# Interface changes in a minibinder for bacterial 7,8-dihydroneopterin aldolase

Target sequence: MDWLLVKGLTTLSKVGCLPVEQRVPQPIEVDIALQLDLRDAAQTDSIKRALDYRQVCEVVRELLERNSYKLLETAAYDIAQQLLERFPQVQRVRVEVRKPHPPIPVPLQWAGVQVELSRHAAS

Starting binder sequence: QEERERRRREKEQARQQLRRLERMLRRLQRAREELEEEEEESDDDDDEEEDELAIRIAEKFIRYIAERIEAYEKILSQ

Folding the sequences together gives this model.
Amino acid sequence: MDWLLVKGLTTLSKVGCLPVEQRVPQPIEVDIALQLDLRDAAQTDSIKRALDYRQVCEVVRELLERNSYKLLETAAYDIAQQLLERFPQVQRVRVEVRKPHPPIPVPLQWAGVQVELSRHAAS
Amino acid sequence: QEERERRRREKEQARQQLRRLERMLRRLQRAREELEEEEEESDDDDDEEEDELAIRIAEKFIRYIAERIEAYEKILSQ
């Protein structure tokens, strides 16, 4: 069971229920795990046979920069859905979205959600 | 000589990350400037307090990105 990992992707997004979170773009950190068969790419040593993690990063960045979200859950599920739609070879996606500096008066390291979607298909 | 080529690629990758962080910093600085303009135009004391809070939060985000920029600059200066 193989996974392609992208860790610590950082971008700016308007995410949150506070009015300030919709006015000020906020640093958001994203971790992504994509389940797919890596054997063909590994056996051929060919970028043409691999899922290019740079394309994964671009999808996530575009989604978070072009949209605003009230809930982290919504942002995380949108990312997961888009990755499944854009990369048919992916069977399962795990997405973690974090606010490293949430604008609340409580000291914490970060707040976030982790979601998982499978291509469980039906057909 | 392979070490020199590998080090060259590592520095190029670090500079690419630095450029991304600098773009984020500029976007945050523009957001702060827009908030400052809105605060200056406000006649309502309640709106002014809300704008001041937003400006302070934007400054916190700016410091977060600036610290990461400084960390990369330190690495590149070695």

All structures and binding outcomes described here are predicted by computation, and none comes from an experiment.

## Around the target's L12 and P25

The first variant changes the binder from R to M at position 27, in its first helix, and from F to L at position 61, in its second. It is computed to be unfavorable, so the starting sequence remains the working design. M27 still lies against target L12 and reaches E65, but lacks the arginine's hydrogen bond to the L12 backbone and its contact with P25. F61 spans target V24, P25, Q26, P27 and H101, whereas L61 covers only Q26 and P27. Binder Y64 also loses its hold on target P27 and E29. The reduced coverage at 61 is a plausible cause, though the changes are not tested separately.

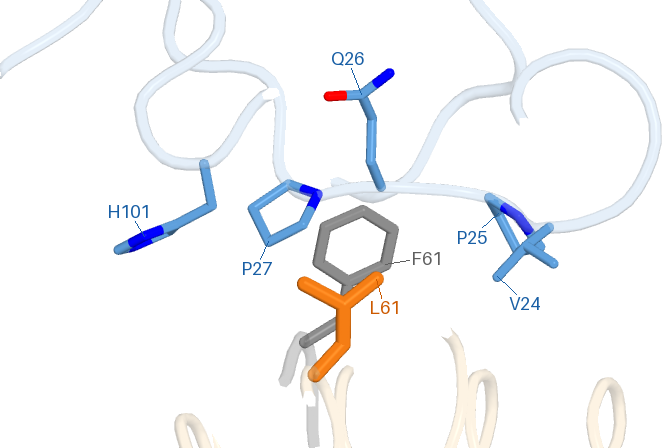
F to L at position 61 beside target V24 to P27 and H101, with the old side chain gray, the new one orange and target residues blue. Dashes in these pictures mark polar contacts in a single prediction; the description keeps to bonds found in a majority of the models.

Changing L to M at position 35 and R to K at position 68 is computed to be neutral, and neither change is kept. M35 settles against target R23 and V24, which the leucine only grazes. K68, in the second helix, trades a hydrogen bond to target T10 for a salt bridge with E29, while binder L28 slips off target P25. These gains and losses may cancel.

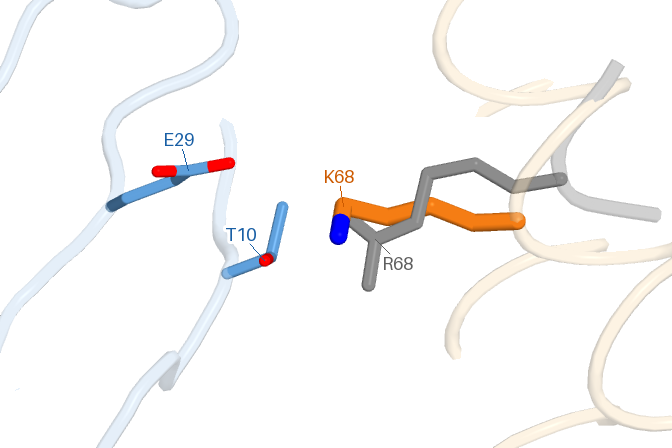
R to K at position 68, with target T10 and E29.

A variant with A to Y at position 31 and E to Q at position 50 is computed to be unfavorable. Y31 keeps the alanine's contact with target P25 and adds a hydrogen bond to K14, while position 50 stays at the fringe of target R23. However, binder L28 loses target P25, and binder R68 no longer rests against target T10. The bulky ring may disturb the fit of the first helix.

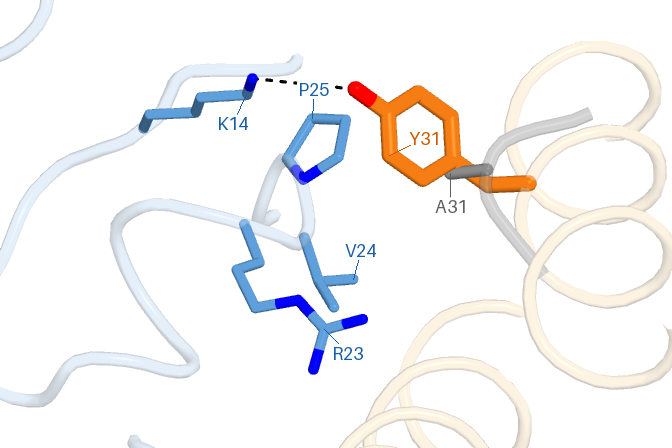
A to Y at position 31, with target K14, R23, V24 and P25.

The computed effect of M to F at position 24, together with R to Q at position 27, is also unfavorable. M24 lies along the target strand formed by T10, T11 and L12, but the more rigid F24 misses T10. Q27 retains only side-chain contact with target L12, losing P25 and the backbone hydrogen bond. Both residues thus cover less of the target.

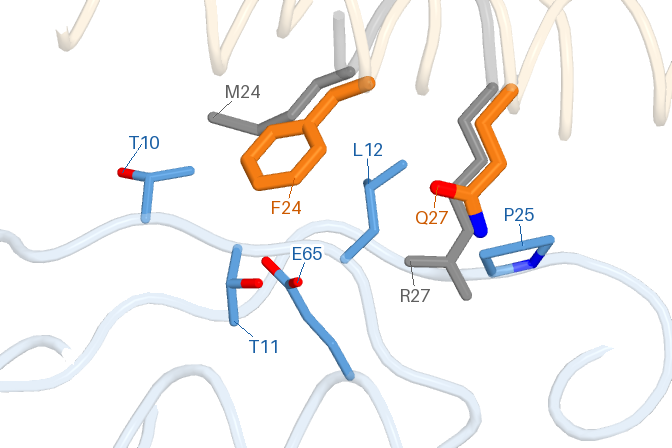
M to F at position 24 and R to Q at position 27, with target T10 to L12, P25 and E65.

Next come L to R at position 28 and A to S at position 54, a pair computed to be strongly unfavorable. The binder can no longer be placed reliably, so the new contacts are unknown. In the working design, L28 sits against the nonpolar target residues L12 and P25, and A54 lies just off V20, R23 and V24. Burying a long, charged side chain at 28 would probably be costly.

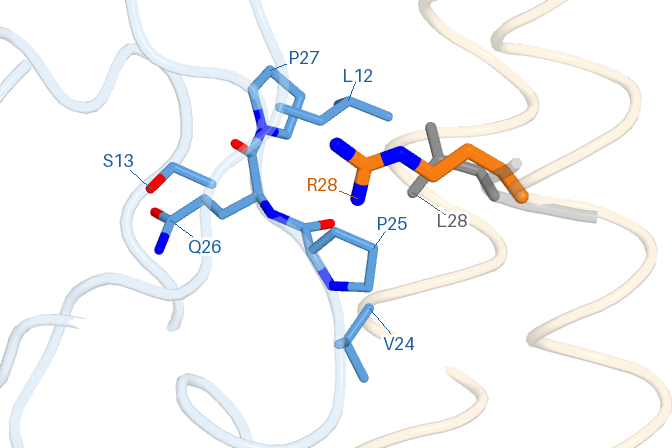
L to R at position 28, overlaid on the working design's pose, with target L12, S13 and V24 to P27.

With L to Q at position 28 and E to D at position 50, the variant is computed to be unfavorable, and its binding mode is again uncertain. E50 hardly meets the target, so suspicion falls on the loss of leucine. Even an uncharged amide may be a poor partner for target L12 and P25.

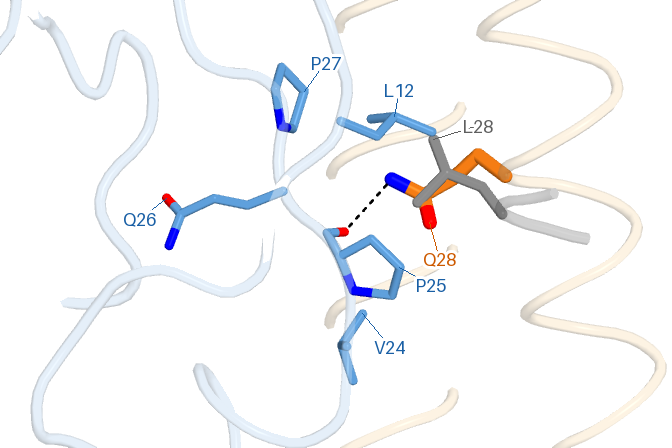
L to Q at position 28, with target L12 and V24 to P27.

## The polar edges and the second helix

Replacing R with L at position 20 and E with D at position 38 is computed to be neutral, and the working design stands. R20 only brushes target R61, and L20 finds no lasting partner. The shorter D38 preserves the salt bridge to target R23, suggesting that either acid can serve at this end of the first helix.

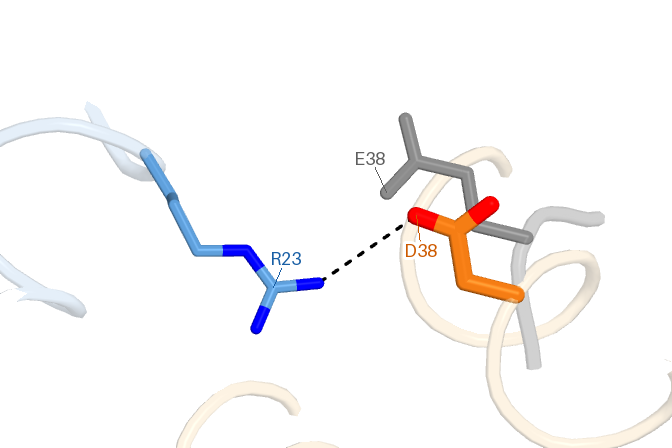
E to D at position 38, with target R23.

Y to K at position 64, combined with R to M at position 68, is computed to be strongly unfavorable and leaves no dependable model of the complex. The pair removes a tyrosine that lies against target P27, P100 and H101 and hydrogen-bonds to E29, along with the arginine that bonds to T10. Altering both neighbors at once may loosen this end of the second helix, but neither can be blamed individually.

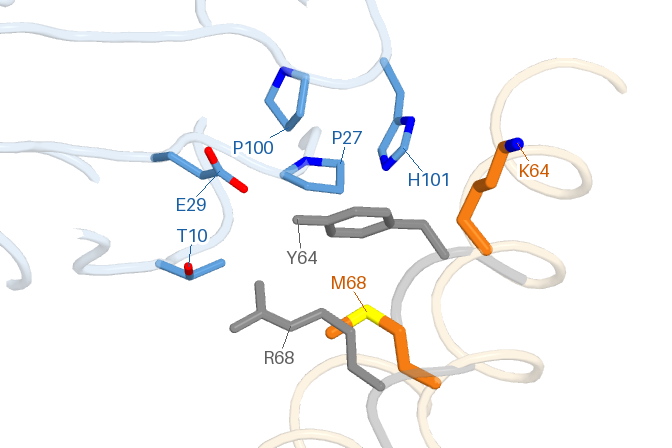
Y to K at position 64 and R to M at position 68, with target T10, P27, E29, P100 and H101.

Another variant carries L to V at position 28 and I to Y at position 65. It too is computed to be strongly unfavorable, with the binder's placement unresolved. Valine is nonpolar, but it is shorter than leucine and less suited to a helix, and may fail to fill the space by target L12 and P25. Tyrosine could also crowd position 65, where isoleucine only skims target P27.

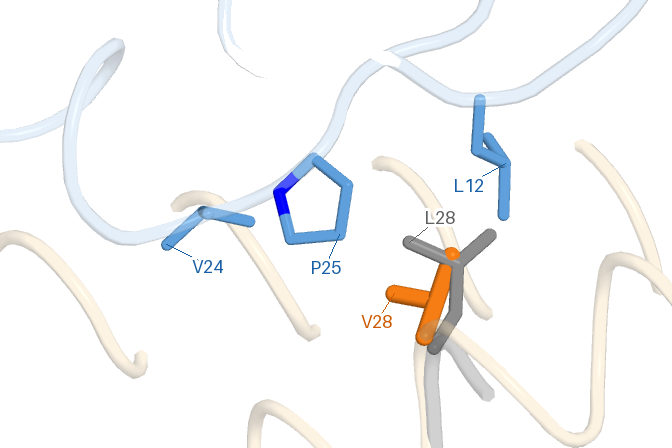
L to V at position 28, with target L12, V24 and P25.

For D to N at position 51 and Y to G at position 64, the computed outcome is neutral, and neither is adopted. N51 replaces a salt bridge to target R23 with a hydrogen bond. G64 gives up nearly all of the tyrosine's contacts, and binder R27 and L28 lose target P25. In possible compensation, binder K60 bonds to the backbone of target P102 and binder R68 pairs with target E29. The ring at 64 appears dispensable in this setting.

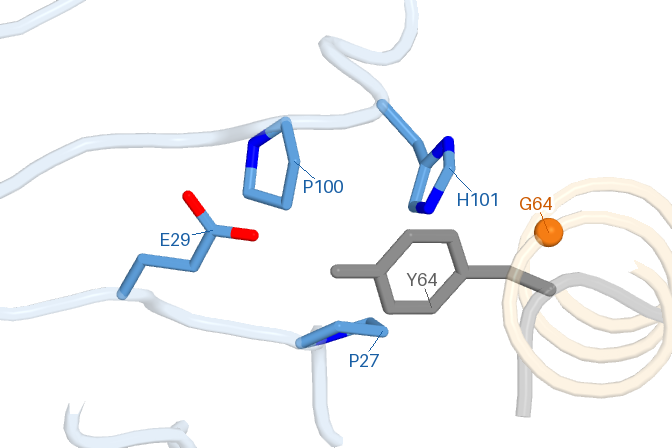
Y to G at position 64, with target P27, E29, P100 and H101.

M to N at position 24 and R to S at position 68 are together computed to be strongly unfavorable. No trustworthy pose emerges from which to read new contacts. Both original residues meet target T10, and M24 also covers T11 and L12. A short, polar asparagine is unlikely to replace that nonpolar coverage.

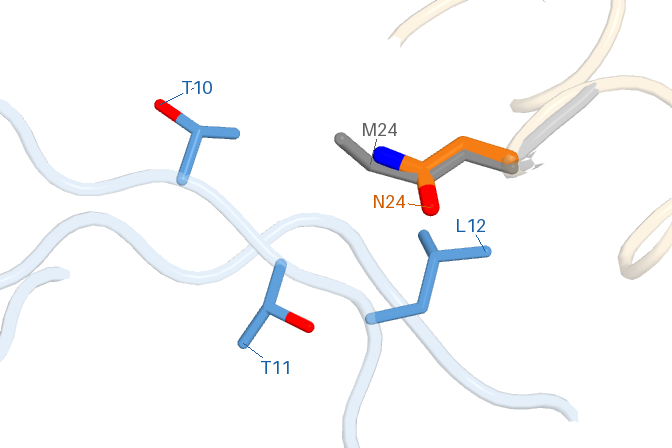
M to N at position 24, with target T10, T11 and L12.

The combination of D to E at position 51 and Y to R at position 64 is computed to make little difference and is set aside. E51 maintains the salt bridge to target R23, while R64 touches only target H101. This tolerance suggests that a positive charge at 64 does not by itself explain the earlier result with lysine.

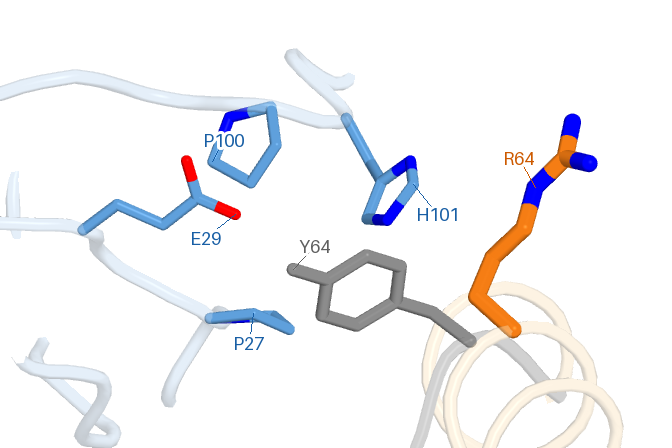
Y to R at position 64, with target P27, E29, P100 and H101.

Changing I to L at position 57 and R to D at position 68 is computed to be favorable, and this variant becomes the working design. L57, in the second helix, keeps the isoleucine's contacts with target V20 and P103 and adds V24. D68 has no persistent partner, binder Y64 loses target E29 and P100, and binder R27 loses target P25. A better fit of leucine among nonpolar side chains may outweigh these losses, although its contribution is not isolated. The arginine's hydrogen bond to target T10 seems unnecessary.

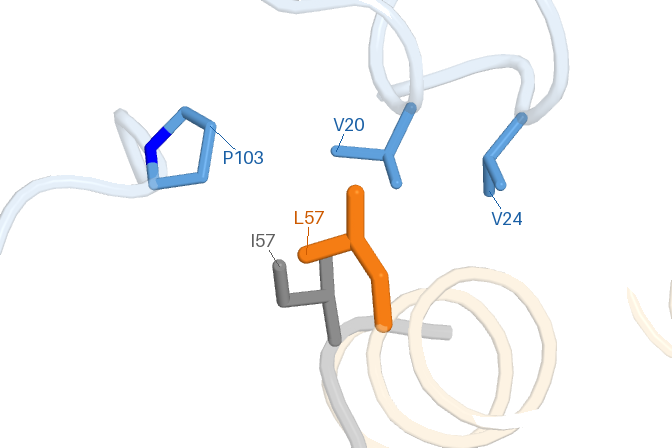
I to L at position 57, with target V20, V24 and P103.

## The T10 to L12 strand and the R23 edge

On this new background, M to I at position 24 with D to Y at position 51 is computed to be unfavorable. Here M24 meets target T10, L12 and P27; I24 loses P27, although binder I65 picks it up. Y51 leans against target R23 but cannot form the aspartate's salt bridge. Since asparagine is tolerated at 51, lost charge is probably not the whole explanation. The tyrosine's bulk or the isoleucine's branching near the backbone may matter.

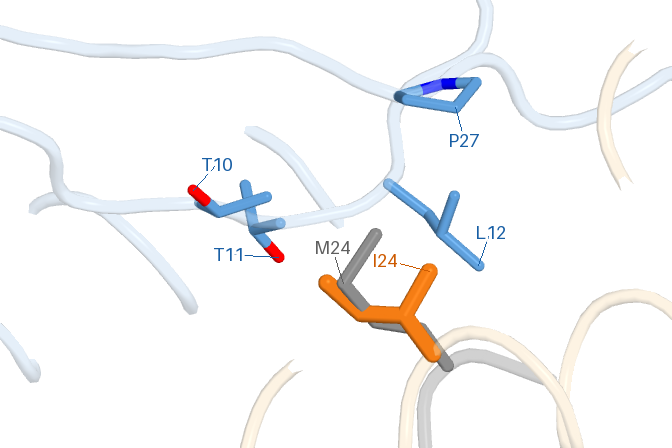
M to I at position 24, with target T10, T11, L12 and P27.

The variant with R to N at position 20 and E to T at position 50 is computed to be favorable, and both changes enter the working design. N20 hydrogen-bonds to the backbone of target T10, a residue the arginine scarcely reaches. T50 remains peripheral, near target V20 and R23. The binder's own R23 gains a salt bridge to target E65, though it also approaches the like-charged target R61. The new polar bonds may help secure the first helix.

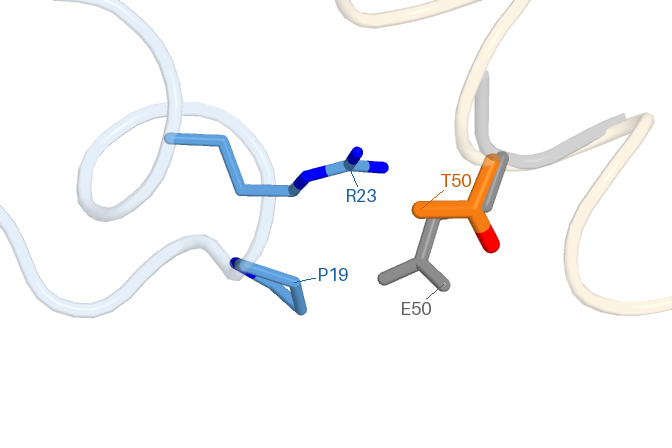
E to T at position 50, with target P19 and R23.

M to L at position 24 and R to I at position 27 are likewise computed to be favorable and are carried forward. L24 covers target T10, T11 and L12 but gives up P27. I27 rests on target L12 alone, without the arginine's backbone hydrogen bond or its salt bridge to E65. Contacts are lost, so they do not explain the gain. One possibility is that these less flexible, nonpolar side chains fit around target L12 at a lower cost in motion and displaced water.

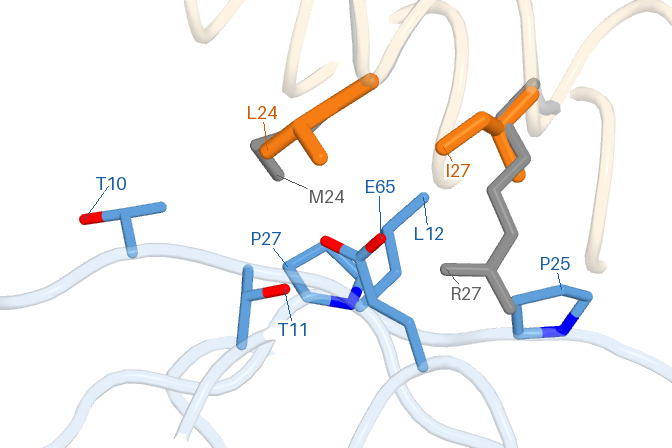
M to L at position 24 and R to I at position 27, with target T10 to L12, P25, P27 and E65.

## The V24 to P27 segment and its surroundings

Introducing K to H at position 60 and F to N at position 61 is computed to be strongly unfavorable. Neither residue at 60 engages the target consistently. N61 gains a hydrogen bond to the backbone of target P25 and still meets Q26 and P27, but loses the ring's nonpolar contact with V24 and P25. As with leucine at this position, the result suggests that the segment needs a broad nonpolar face across it.

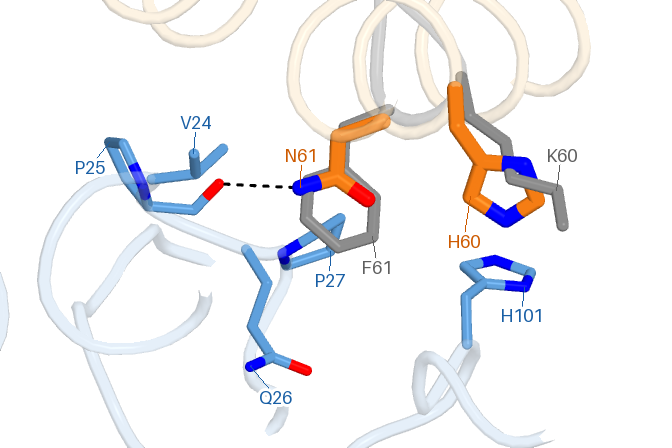
F to N at position 61 and K to H at position 60, with target V24 to P27 and H101.

L to V at position 24, paired with A to L at position 58, is also computed to be strongly unfavorable. Binder V24 touches only target L12, leaving T10 and T11 uncovered. L58 reaches target V24 and P25, where alanine makes little contact, and binder T50, F61 and I65 gain contacts too. These additions do not rescue the variant, perhaps because valine is too short for the strand or because the larger residue at 58 strains the fit.

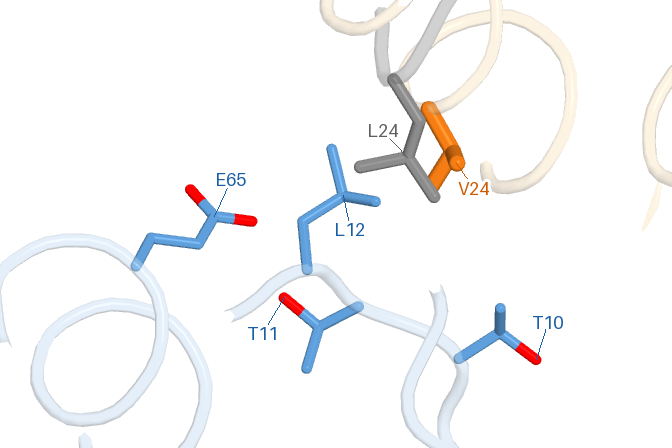
L to V at position 24, with target T10 to L12 and E65.

## What the predictions favor

The best design overall carries N20, L24, I27, T50, L57 and D68. It is computed to be far more favorable than the start, and its interface is predicted with confidence.

Final binder sequence: QEERERRRREKEQARQQLRNLERLLRILQRAREELEEEEEESDDDDDEETDELAIRLAEKFIRYIAEDIEAYEKILSQ

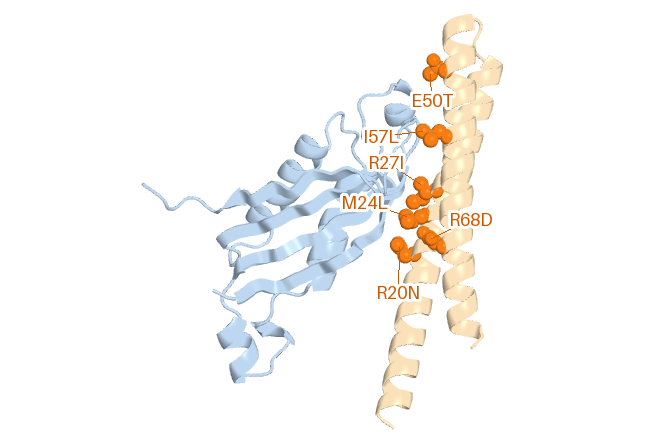
The whole final complex, with the target pale blue, the binder pale orange and side chains that differ from the start as orange spheres.

Because every variant makes paired changes, preferences at single positions are inferences. The predictions favor a nonpolar center, with binder L24 along target T10 to L12, I27 and L28 against target L12, and a small A31 by target P25. From the second helix, they favor L57 among target V20, V24 and P103, and the aromatic F61 across target V24 to P27.

The favored edges are polar. Binder N20 bonds to the target T10 backbone, binder R23 pairs with target E65, and acids at 38 and 51 meet target R23. Either acid serves, and asparagine is tolerated at 51. Positions 64 and 68 each accept very different residues, although the variant changing both fares poorly.

The predictions argue against polar or shorter residues at 24 and 28, aromatic or beta-branched residues at 24, and loss of the ring at 61. Added bulk at 31, 51, 58 or 65 appears only in unfavorable variants. An extra hydrogen bond does not appear to make up for lost nonpolar fit at the center.